The target is an Hpt domain-containing protein from Jannaschia seohaensis: MRAVLEIFRIEADQVIRAIETPLDDEGHAKAIHFLRSGALNLGLTSFAGQTEDLANIPREGRAKCGKILRQALDLSLSKIDLLNATA

The starting design is a 91-residue minibinder: SDEEVDALFNRVRRRLERYGPDKARVILGILYLFFGRAQYELGDVDDDEEFRREFDRLADEFADRYIKDDEIREAVKRYAKYLKDAVRALQ

Predicted structure:
């Protein structure tokens, strides 16, 4: 599972960078869907919820989503690493 | 539909049992991430022949980029093909 989490981290970072360009309505929705779908599959429920909170952000605020999403992703992955280390 | 995707991944999960529980879980997790990546990258491809060609290219590139274990990499390439019709249908 650690390998899968690392692949997700790399893929998610690329999608977050795309969000920062920013994307148009369709692109932003696709990017959010990718992040949420991957997060739910990996049990990152808090991160998935945060992606949903940003799905309907107007275009002028979309670039600012990148910092929020990066911080949320880093926190979620660090939390998973901690839980795995104590199991 | 979500039910159809769940059924597909359950069929794939059963095919992966021969790899043992740990490898099967890794392979399945990678396939799920690829499924999401394919929806993201190929969502705008209207031509069916182009979609199918680009899907196969993307599957090979994704597996080669991320997977060092030969058995896992080849399994991902093999079973990614089962996802093609589902990704197309979700467009």
């Amino acid at each position: 599972m650690r390998a899968v989490l690392e692949i997700f981290r790399i893929e998610a970072d690329q999608v977050i960078r795309a969000i920062e360009t920013p994307l148009d309505d369709e692109g932003h929705a696709k990017a959010i869907h990718f992040l949420r779908s991957g997060a739910l599959n990996l049990g990152l429920t808090s991160f998935a919820g945060q992606t949903e909170d940003l799905a309907n952000i107007p275009r002028e605020g979309r670039a600012k989503c990148g910092k929020i999403l990066r911080q949320a992703l880093d926190l979620s992955l660090s939390k998973i690493d901690l839980l795995n280390a104590t199991a | 539909s979500d039910e159809e995707v769940d059924a597909l991944f359950n069929r794939v999960r059963r095919r992966l049992e021969r790899y043992g529980p740990d490898k099967a879980r890794v392979i399945l997790g990678i396939l799920y991430l690829f499924f999401g990546r394919a929806q993201y990258e190929l969502g705008d491809v209207d031509d069916d022949e182009e979609f199918r060609r680009e899907f196969d290219r993307l599957a090979d590139e994704f597996a080669d980029r991320y997977i060092k274990d030969d058995e896992i990499r080849e399994a991902v390439k093999r079973y990614a093909k089962y996802l093609k019709d589902a990704v197309r249908a979700l467009q």

The site is a helical surface where the target's hydrophobic Val4, Ile7, Phe8 and Phe34 lie alongside its charged Glu11, Glu26 and Lys30. The binder meets it with its second and third helices and the loop between them. All structures and binding effects here are computed, not measured. Each round edits the binder's best version so far, called the template.

## Round 1: V26L

The binder's Val26, in helix 2, grazes the target's Met1 and Val4. Set against the template, the V26L variant is predicted to bind far more tightly. Leu26 brushes the target's Ala3 and Val4, and such light contacts do not explain so large a gain. The edit is carried forward.

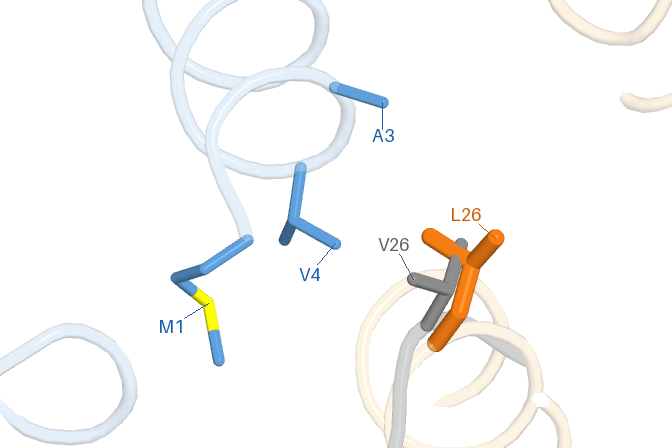
V26L beside the target's Met1, Ala3 and Val4, with the old side chain gray, the new one orange and target residues blue. The close-ups each come from a single predicted structure, whose polar contacts are dashed; a bond that most other predictions lack is treated as absent in the text.

## Round 2: I30W/Y40W

In helix 2, Ile30 rests on the target's Ile7, while Tyr40 lies against its Val15, Lys30, Ala31 and Phe34. If the binder takes on I30W/Y40W, its engagement will likely be severely impaired. The variant cannot be placed reliably on the target. Either tryptophan may be too bulky for an already occupied space.

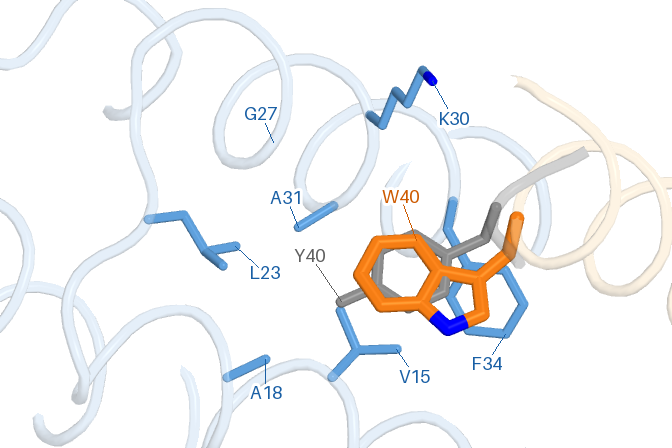
Y40W with the target's Val15, Lys30, Ala31 and Phe34.

## Round 3: Y32N/E54L

The binder's Tyr32 leans on the target's Asn41, and Glu54, in helix 3, has no lasting partner on the target. Y32N/E54L likely makes a better binder than the template. Asn32 only skims Asn41 and Leu54 stays out of the interface, so the contacts leave the gain unexplained. Both edits enter the template.

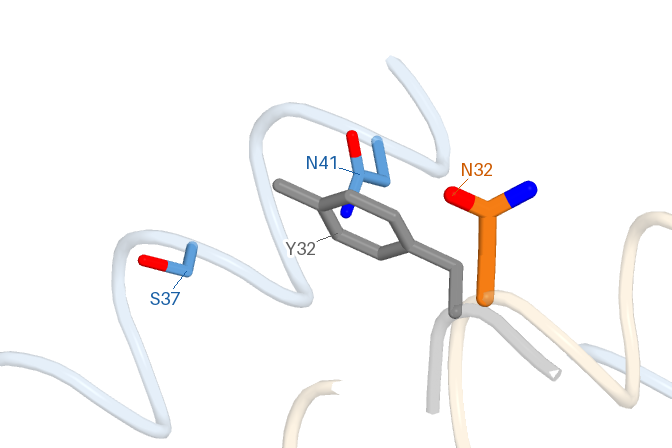
Y32N near the target's Ser37 and Asn41.

## Round 4: L33F

Leu33, in helix 2, nestles against the target's Val4, Ile7 and Phe8. L33F is predicted to weaken binding greatly. The ring reaches the target's Glu11 and Phe34 but leaves Val4. The binder's Ile30 also loses the target's Ile7, and its Phe62 loses Glu11. Leucine's shape probably fits this patch without disturbing its neighbors.

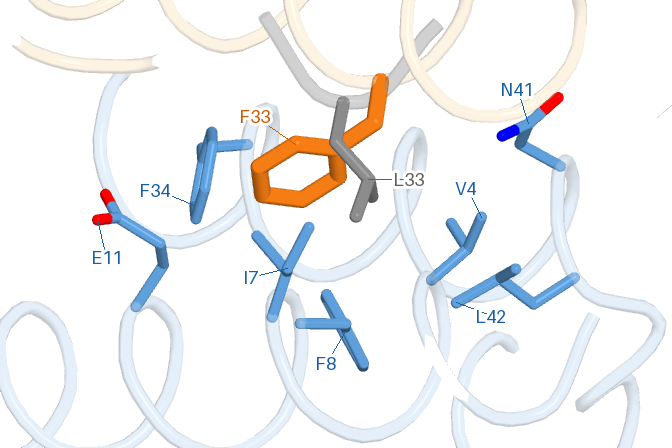
L33F among the target's Val4, Ile7, Phe8, Glu11 and Phe34.

## Round 5: G36Y/Y66W

Gly36, in helix 2, just reaches the target's Phe34. Tyr66, in helix 3, covers the target's Ile7, Ile10 and Glu11 and hydrogen-bonds to that glutamate. The G36Y/Y66W variant is expected to bind much more weakly than the template.

Trp66 keeps those contacts and Tyr36 presses on the target's Phe34 and Ser37, but the binder's Asp44 loses its salt bridge to the target's Lys30. The added bulk may shift the binder, though neither edit can be singled out.

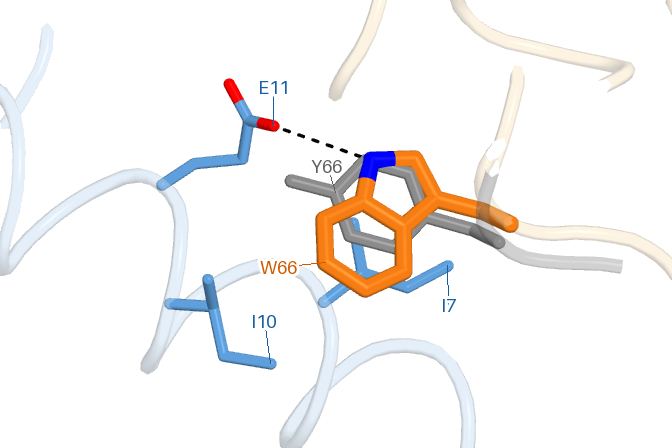
Y66W with the target's Ile7, Ile10 and Glu11.

## Round 6: N32R/Q39E/G43S

The binder's Asn32 and Gln39 lightly touch the target's Asn41 and His33, respectively, and Gly43 in the loop makes no steady contact. With N32R/Q39E/G43S, engagement will likely be enhanced.

Arg32 still only skims Asn41, but Glu39 hydrogen-bonds to His33, and Ser43 both lies against and hydrogen-bonds to the target's Lys30. These polar pairings plausibly help, although their shares cannot be separated. All three edits join the template.

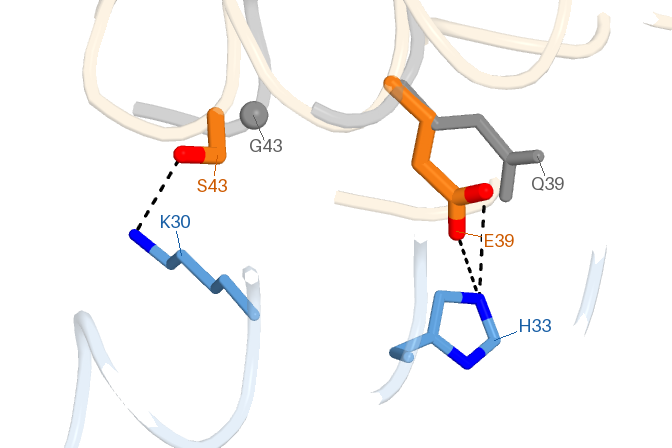
G43S and Q39E with the target's Lys30 and His33.

## Round 7: L26V/R37Y

The binder's Leu26 brushes the target's Ala3 and Val4, while Arg37, in helix 2, lies along the target's Glu11 and forms a salt bridge with it. L26V/R37Y likely gives a far poorer binder. No dependable bound arrangement emerges. The pair undoes the first round's gain and removes a positive charge facing Glu11, and either could matter.

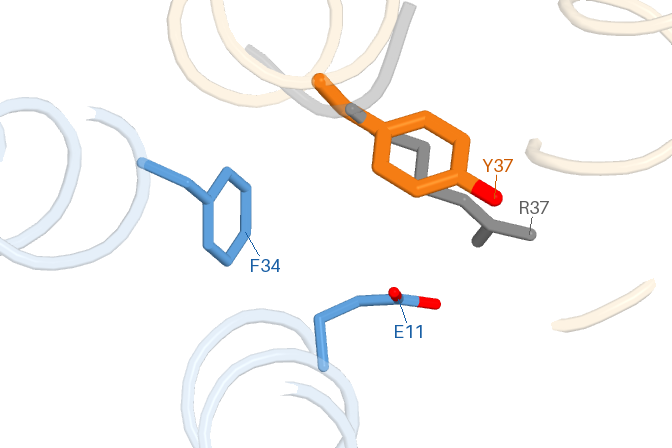
R37Y beside the target's Glu11 and Phe34.

## Round 8: L33P

This edit replaces the binder's Leu33, which sits on the target's Val4, Ile7 and Phe8. The prediction for L33P is a steep drop in binding. Pro33 keeps Val4 and Ile7 but falls short of Phe8. Proline also lacks the backbone hydrogen that a helix uses for bonding, so it may distort helix 2 while underfilling the patch.

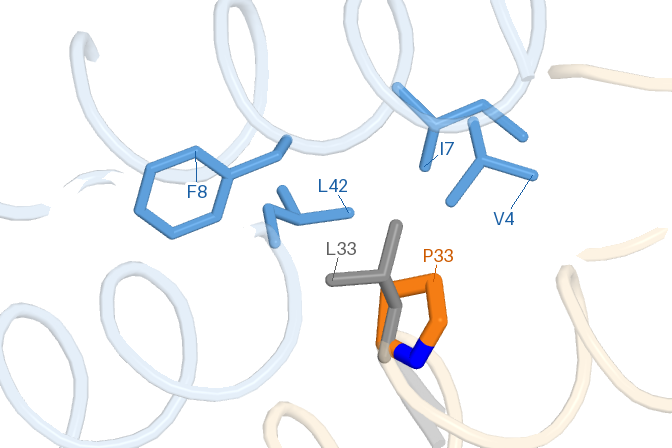
L33P with the target's Val4, Ile7, Phe8 and Leu42.

## Round 9: L33Y/E39D

The binder's Leu33 covers the target's Val4, Ile7 and Phe8, and Glu39 hydrogen-bonds to the target's His33. Compared with the template, L33Y/E39D is modelled as binding far more weakly.

Tyr33 keeps leucine's partners and adds the target's Phe34 and a hydrogen bond to Glu11. Yet the binder's Ile30 and Phe62 lose the same contacts as with L33F, again suggesting that a ring crowds this spot. The shorter Asp39 hardly reaches His33, which may add to the cost.

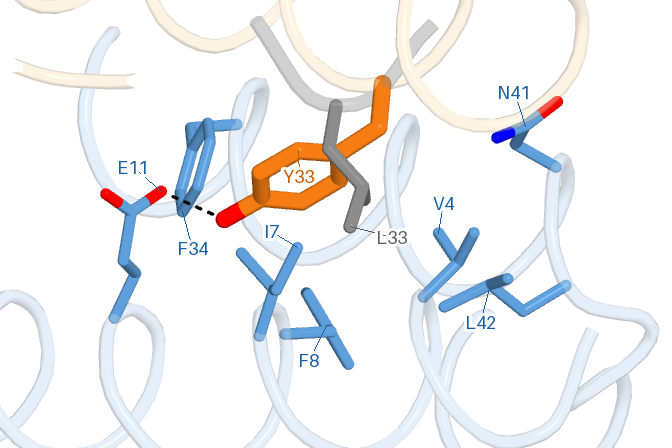
L33Y among the target's Val4, Ile7, Phe8, Glu11 and Phe34.

## Round 10: R32F/D44E/Y66A

Arg32 skims the target's Asn41. Asp44, in the loop, pairs with the target's Lys30 while sitting near its like-charged Glu26, and Tyr66 spans its Ile7, Ile10 and Glu11. If the binder adopts R32F/D44E/Y66A, engagement will likely suffer badly.

Phe32 settles on Asn41, but Glu44 loses the salt bridge while staying near Glu26, and Ala66 retains only Ile7. The binder's Arg65 picks up Ile10 and Glu11, apparently without making up for the losses.

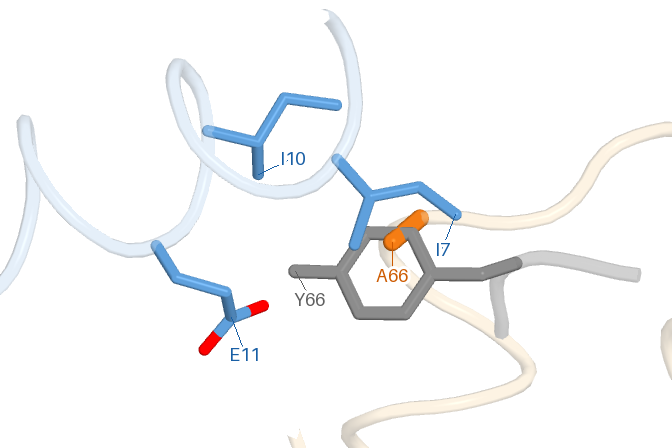
Y66A with the target's Ile7, Ile10 and Glu11.

## Round 11: G29I/L33Y

Gly29, in helix 2, grazes the target's Val4, one turn from where Leu33 meets Val4, Ile7 and Phe8. G29I/L33Y is likely a much poorer binder than the template. Its position on the target is uncertain. Enlarging two neighbors on the same helix face may leave too little room for docking.

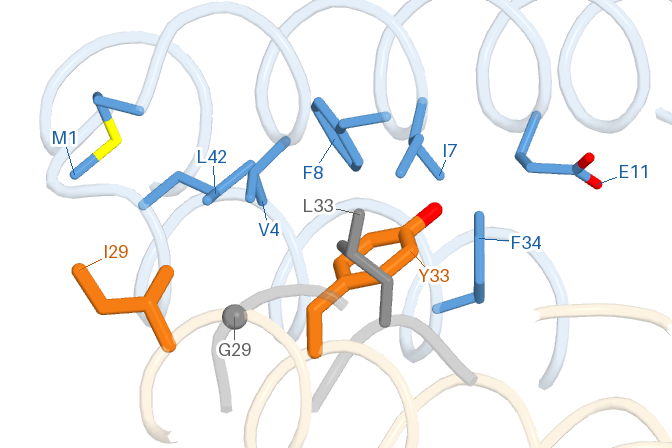
L33Y and G29I near the target's Val4, Ile7, Phe8 and Phe34.

## Round 12: I30V/E39D/Y66E

The binder's Ile30 rests on the target's Ile7, Glu39 bonds to its His33, and Tyr66 covers its Ile7, Ile10 and Glu11. I30V/E39D/Y66E is computed to weaken binding sharply. No trustworthy complex results. All three side chains shrink, and Glu66 would bring negative charge toward the target's Glu11, so several causes are plausible.

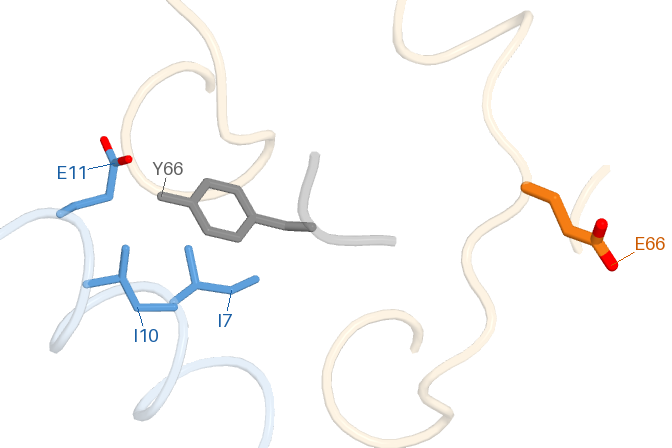
Y66E laid onto the earlier design's pose, with the target's Ile7, Ile10 and Glu11.

## Round 13: L33K/R37E/E39M

Along helix 2, Leu33 meets the target's Val4, Ile7 and Phe8, Arg37 pairs with its Glu11, and Glu39 bonds to its His33. Against the template, L33K/R37E/E39M is predicted to bind far more weakly. The model finds no convincing placement. Lysine would put charge on a hydrophobic patch, Glu37 would repel Glu11, and methionine is a poor hydrogen-bonding partner.

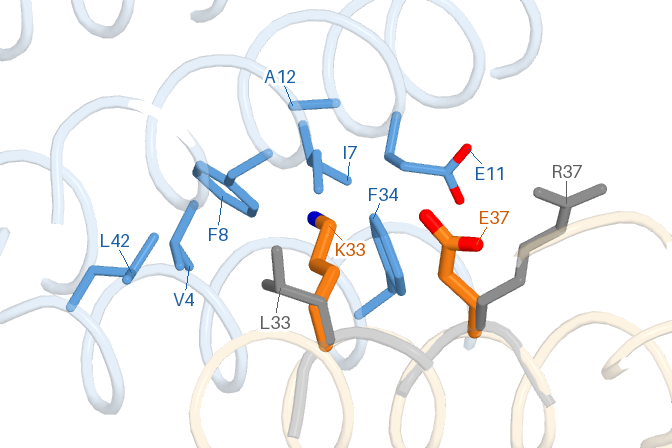
L33K and R37E laid onto the earlier design's pose, with the target's Val4, Ile7, Phe8 and Glu11.

## Round 14: Y66M

The binder's Tyr66 lies across the target's Ile7, Ile10 and Glu11, with a hydrogen bond to the last. With Y66M, engagement will likely be greatly impaired.

Met66 touches the same residues but loses the hydrogen bond. The binder's Arg65 gains a salt bridge to Glu11, while Glu39 lets go of the target's His33. Tyrosine's flat ring and hydroxyl probably work together here, since the variant carrying Trp66 kept a hydrogen bond and still fared poorly.

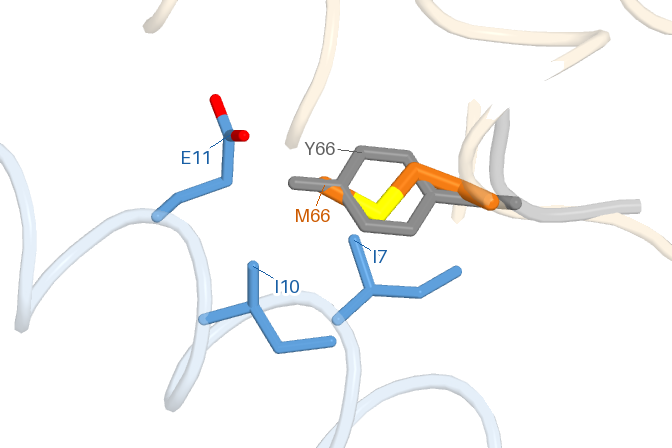
Y66M with the target's Ile7, Ile10 and Glu11.

## Round 15: L26V/R32E/R37L

The binder's Leu26 brushes the target's Ala3 and Val4, Arg32 skims its Asn41, and Arg37 pairs with its Glu11. L26V/R32E/R37L likely yields a poorer binder than the template.

Val26 and Glu32 make only light contact. Leu37 lies against the target's Glu11 and Phe34 with no salt bridge, and the binder's Leu33 slips from Val4 toward Phe34. The decline is milder than with L26V/R37Y, hinting that leucine fits position 37 better than tyrosine, though R32E clouds the comparison.

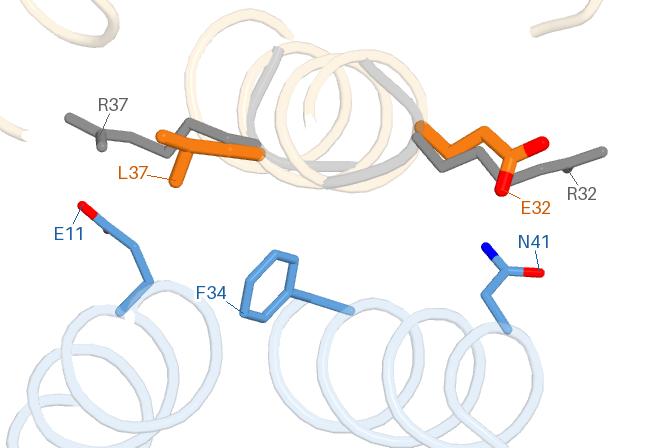
R37L and R32E with the target's Glu11, Phe34 and Asn41.

## Round 16: E39G/D44E

The binder's Glu39 bonds to the target's His33, and Asp44 pairs with the target's Lys30 close to Glu26. E39G/D44E is predicted to reduce binding substantially. Gly39 has no stable target contact, whereas Glu44 keeps both the salt bridge and its acidic neighbor. The lost hydrogen bond and glycine's tendency to loosen helices are plausible causes, though D44E may contribute.

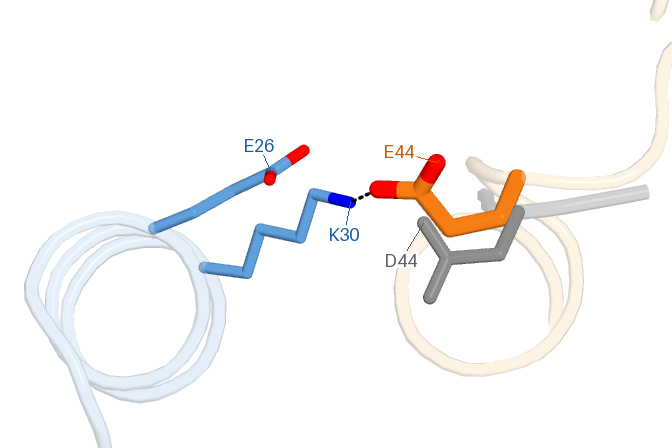
D44E with the target's Glu26 and Lys30.

## Round 17: R32K/L33F/S43I

The binder's Arg32 skims the target's Asn41, Leu33 sits on its Val4, Ile7 and Phe8, and Ser43 bonds to its Lys30. The R32K/L33F/S43I variant is expected to bind far more weakly than the template. Its docking is too uncertain to interpret. L33F was already costly alone, and isoleucine lacks serine's hydroxyl for bonding to Lys30.

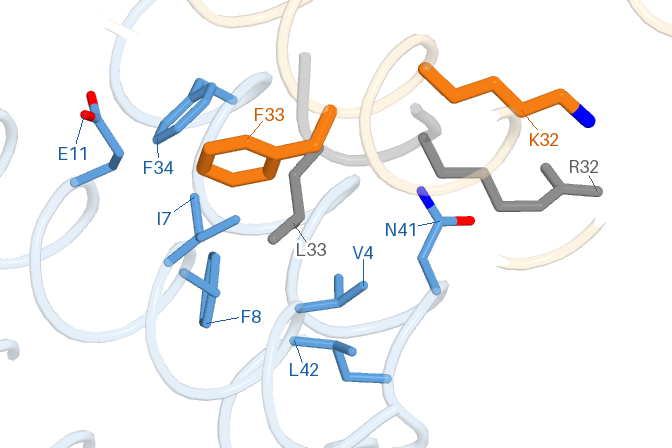
L33F and R32K near the target's Val4, Ile7, Phe8 and Asn41.

## What this target wants

The best design is the template from round 6, which differs from the start by V26L/Y32R/Q39E/G43S/E54L. Its modelled interface is confident, and it is predicted to bind far better than the starting design.

Its sequence is: SDEEVDALFNRVRRRLERYGPDKARLILGILRLFFGRAEYELSDVDDDEEFRRLFDRLADEFADRYIKDDEIREAVKRYAKYLKDAVRALQ

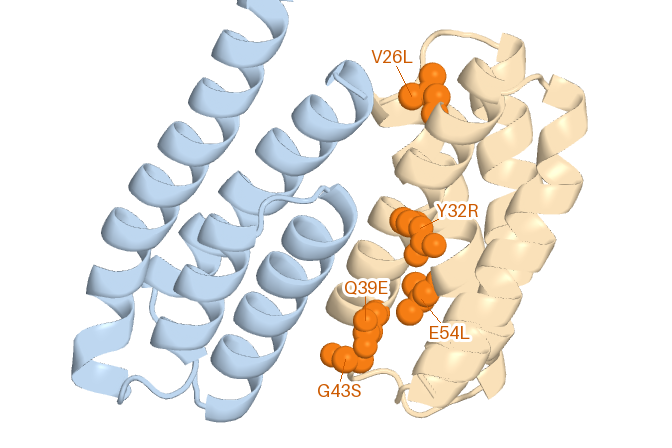
The final complex, with the target pale blue, the binder pale orange and side chains that differ from the start as orange spheres.

The predictions favor a binder with an aliphatic center, where Leu33 fits the target's Val4, Ile7 and Phe8 and Ile30 rests on Ile7. Leucine is also preferred to valine at binder position 26. Around the target's Glu11, they favor the positive charge of Arg37 and the ring and hydroxyl of Tyr66, with Phe62 alongside. The binder's Tyr40 supplies an aromatic surface for the target's Val15, Lys30, Ala31 and Phe34.

At the polar edge, the favored binder has Glu39, long enough to reach the target's His33, and the small Ser43 and acidic Asp44 for the target's Lys30. The evidence is clearest at positions 26, 33 and 66, where edits were tried alone.

The predictions argue against rings or proline at binder position 33 and against methionine at 66. Less directly, they discourage extra bulk at 29, 30, 36 and 40, an acid facing the target's Glu11, and a shorter side chain at 39.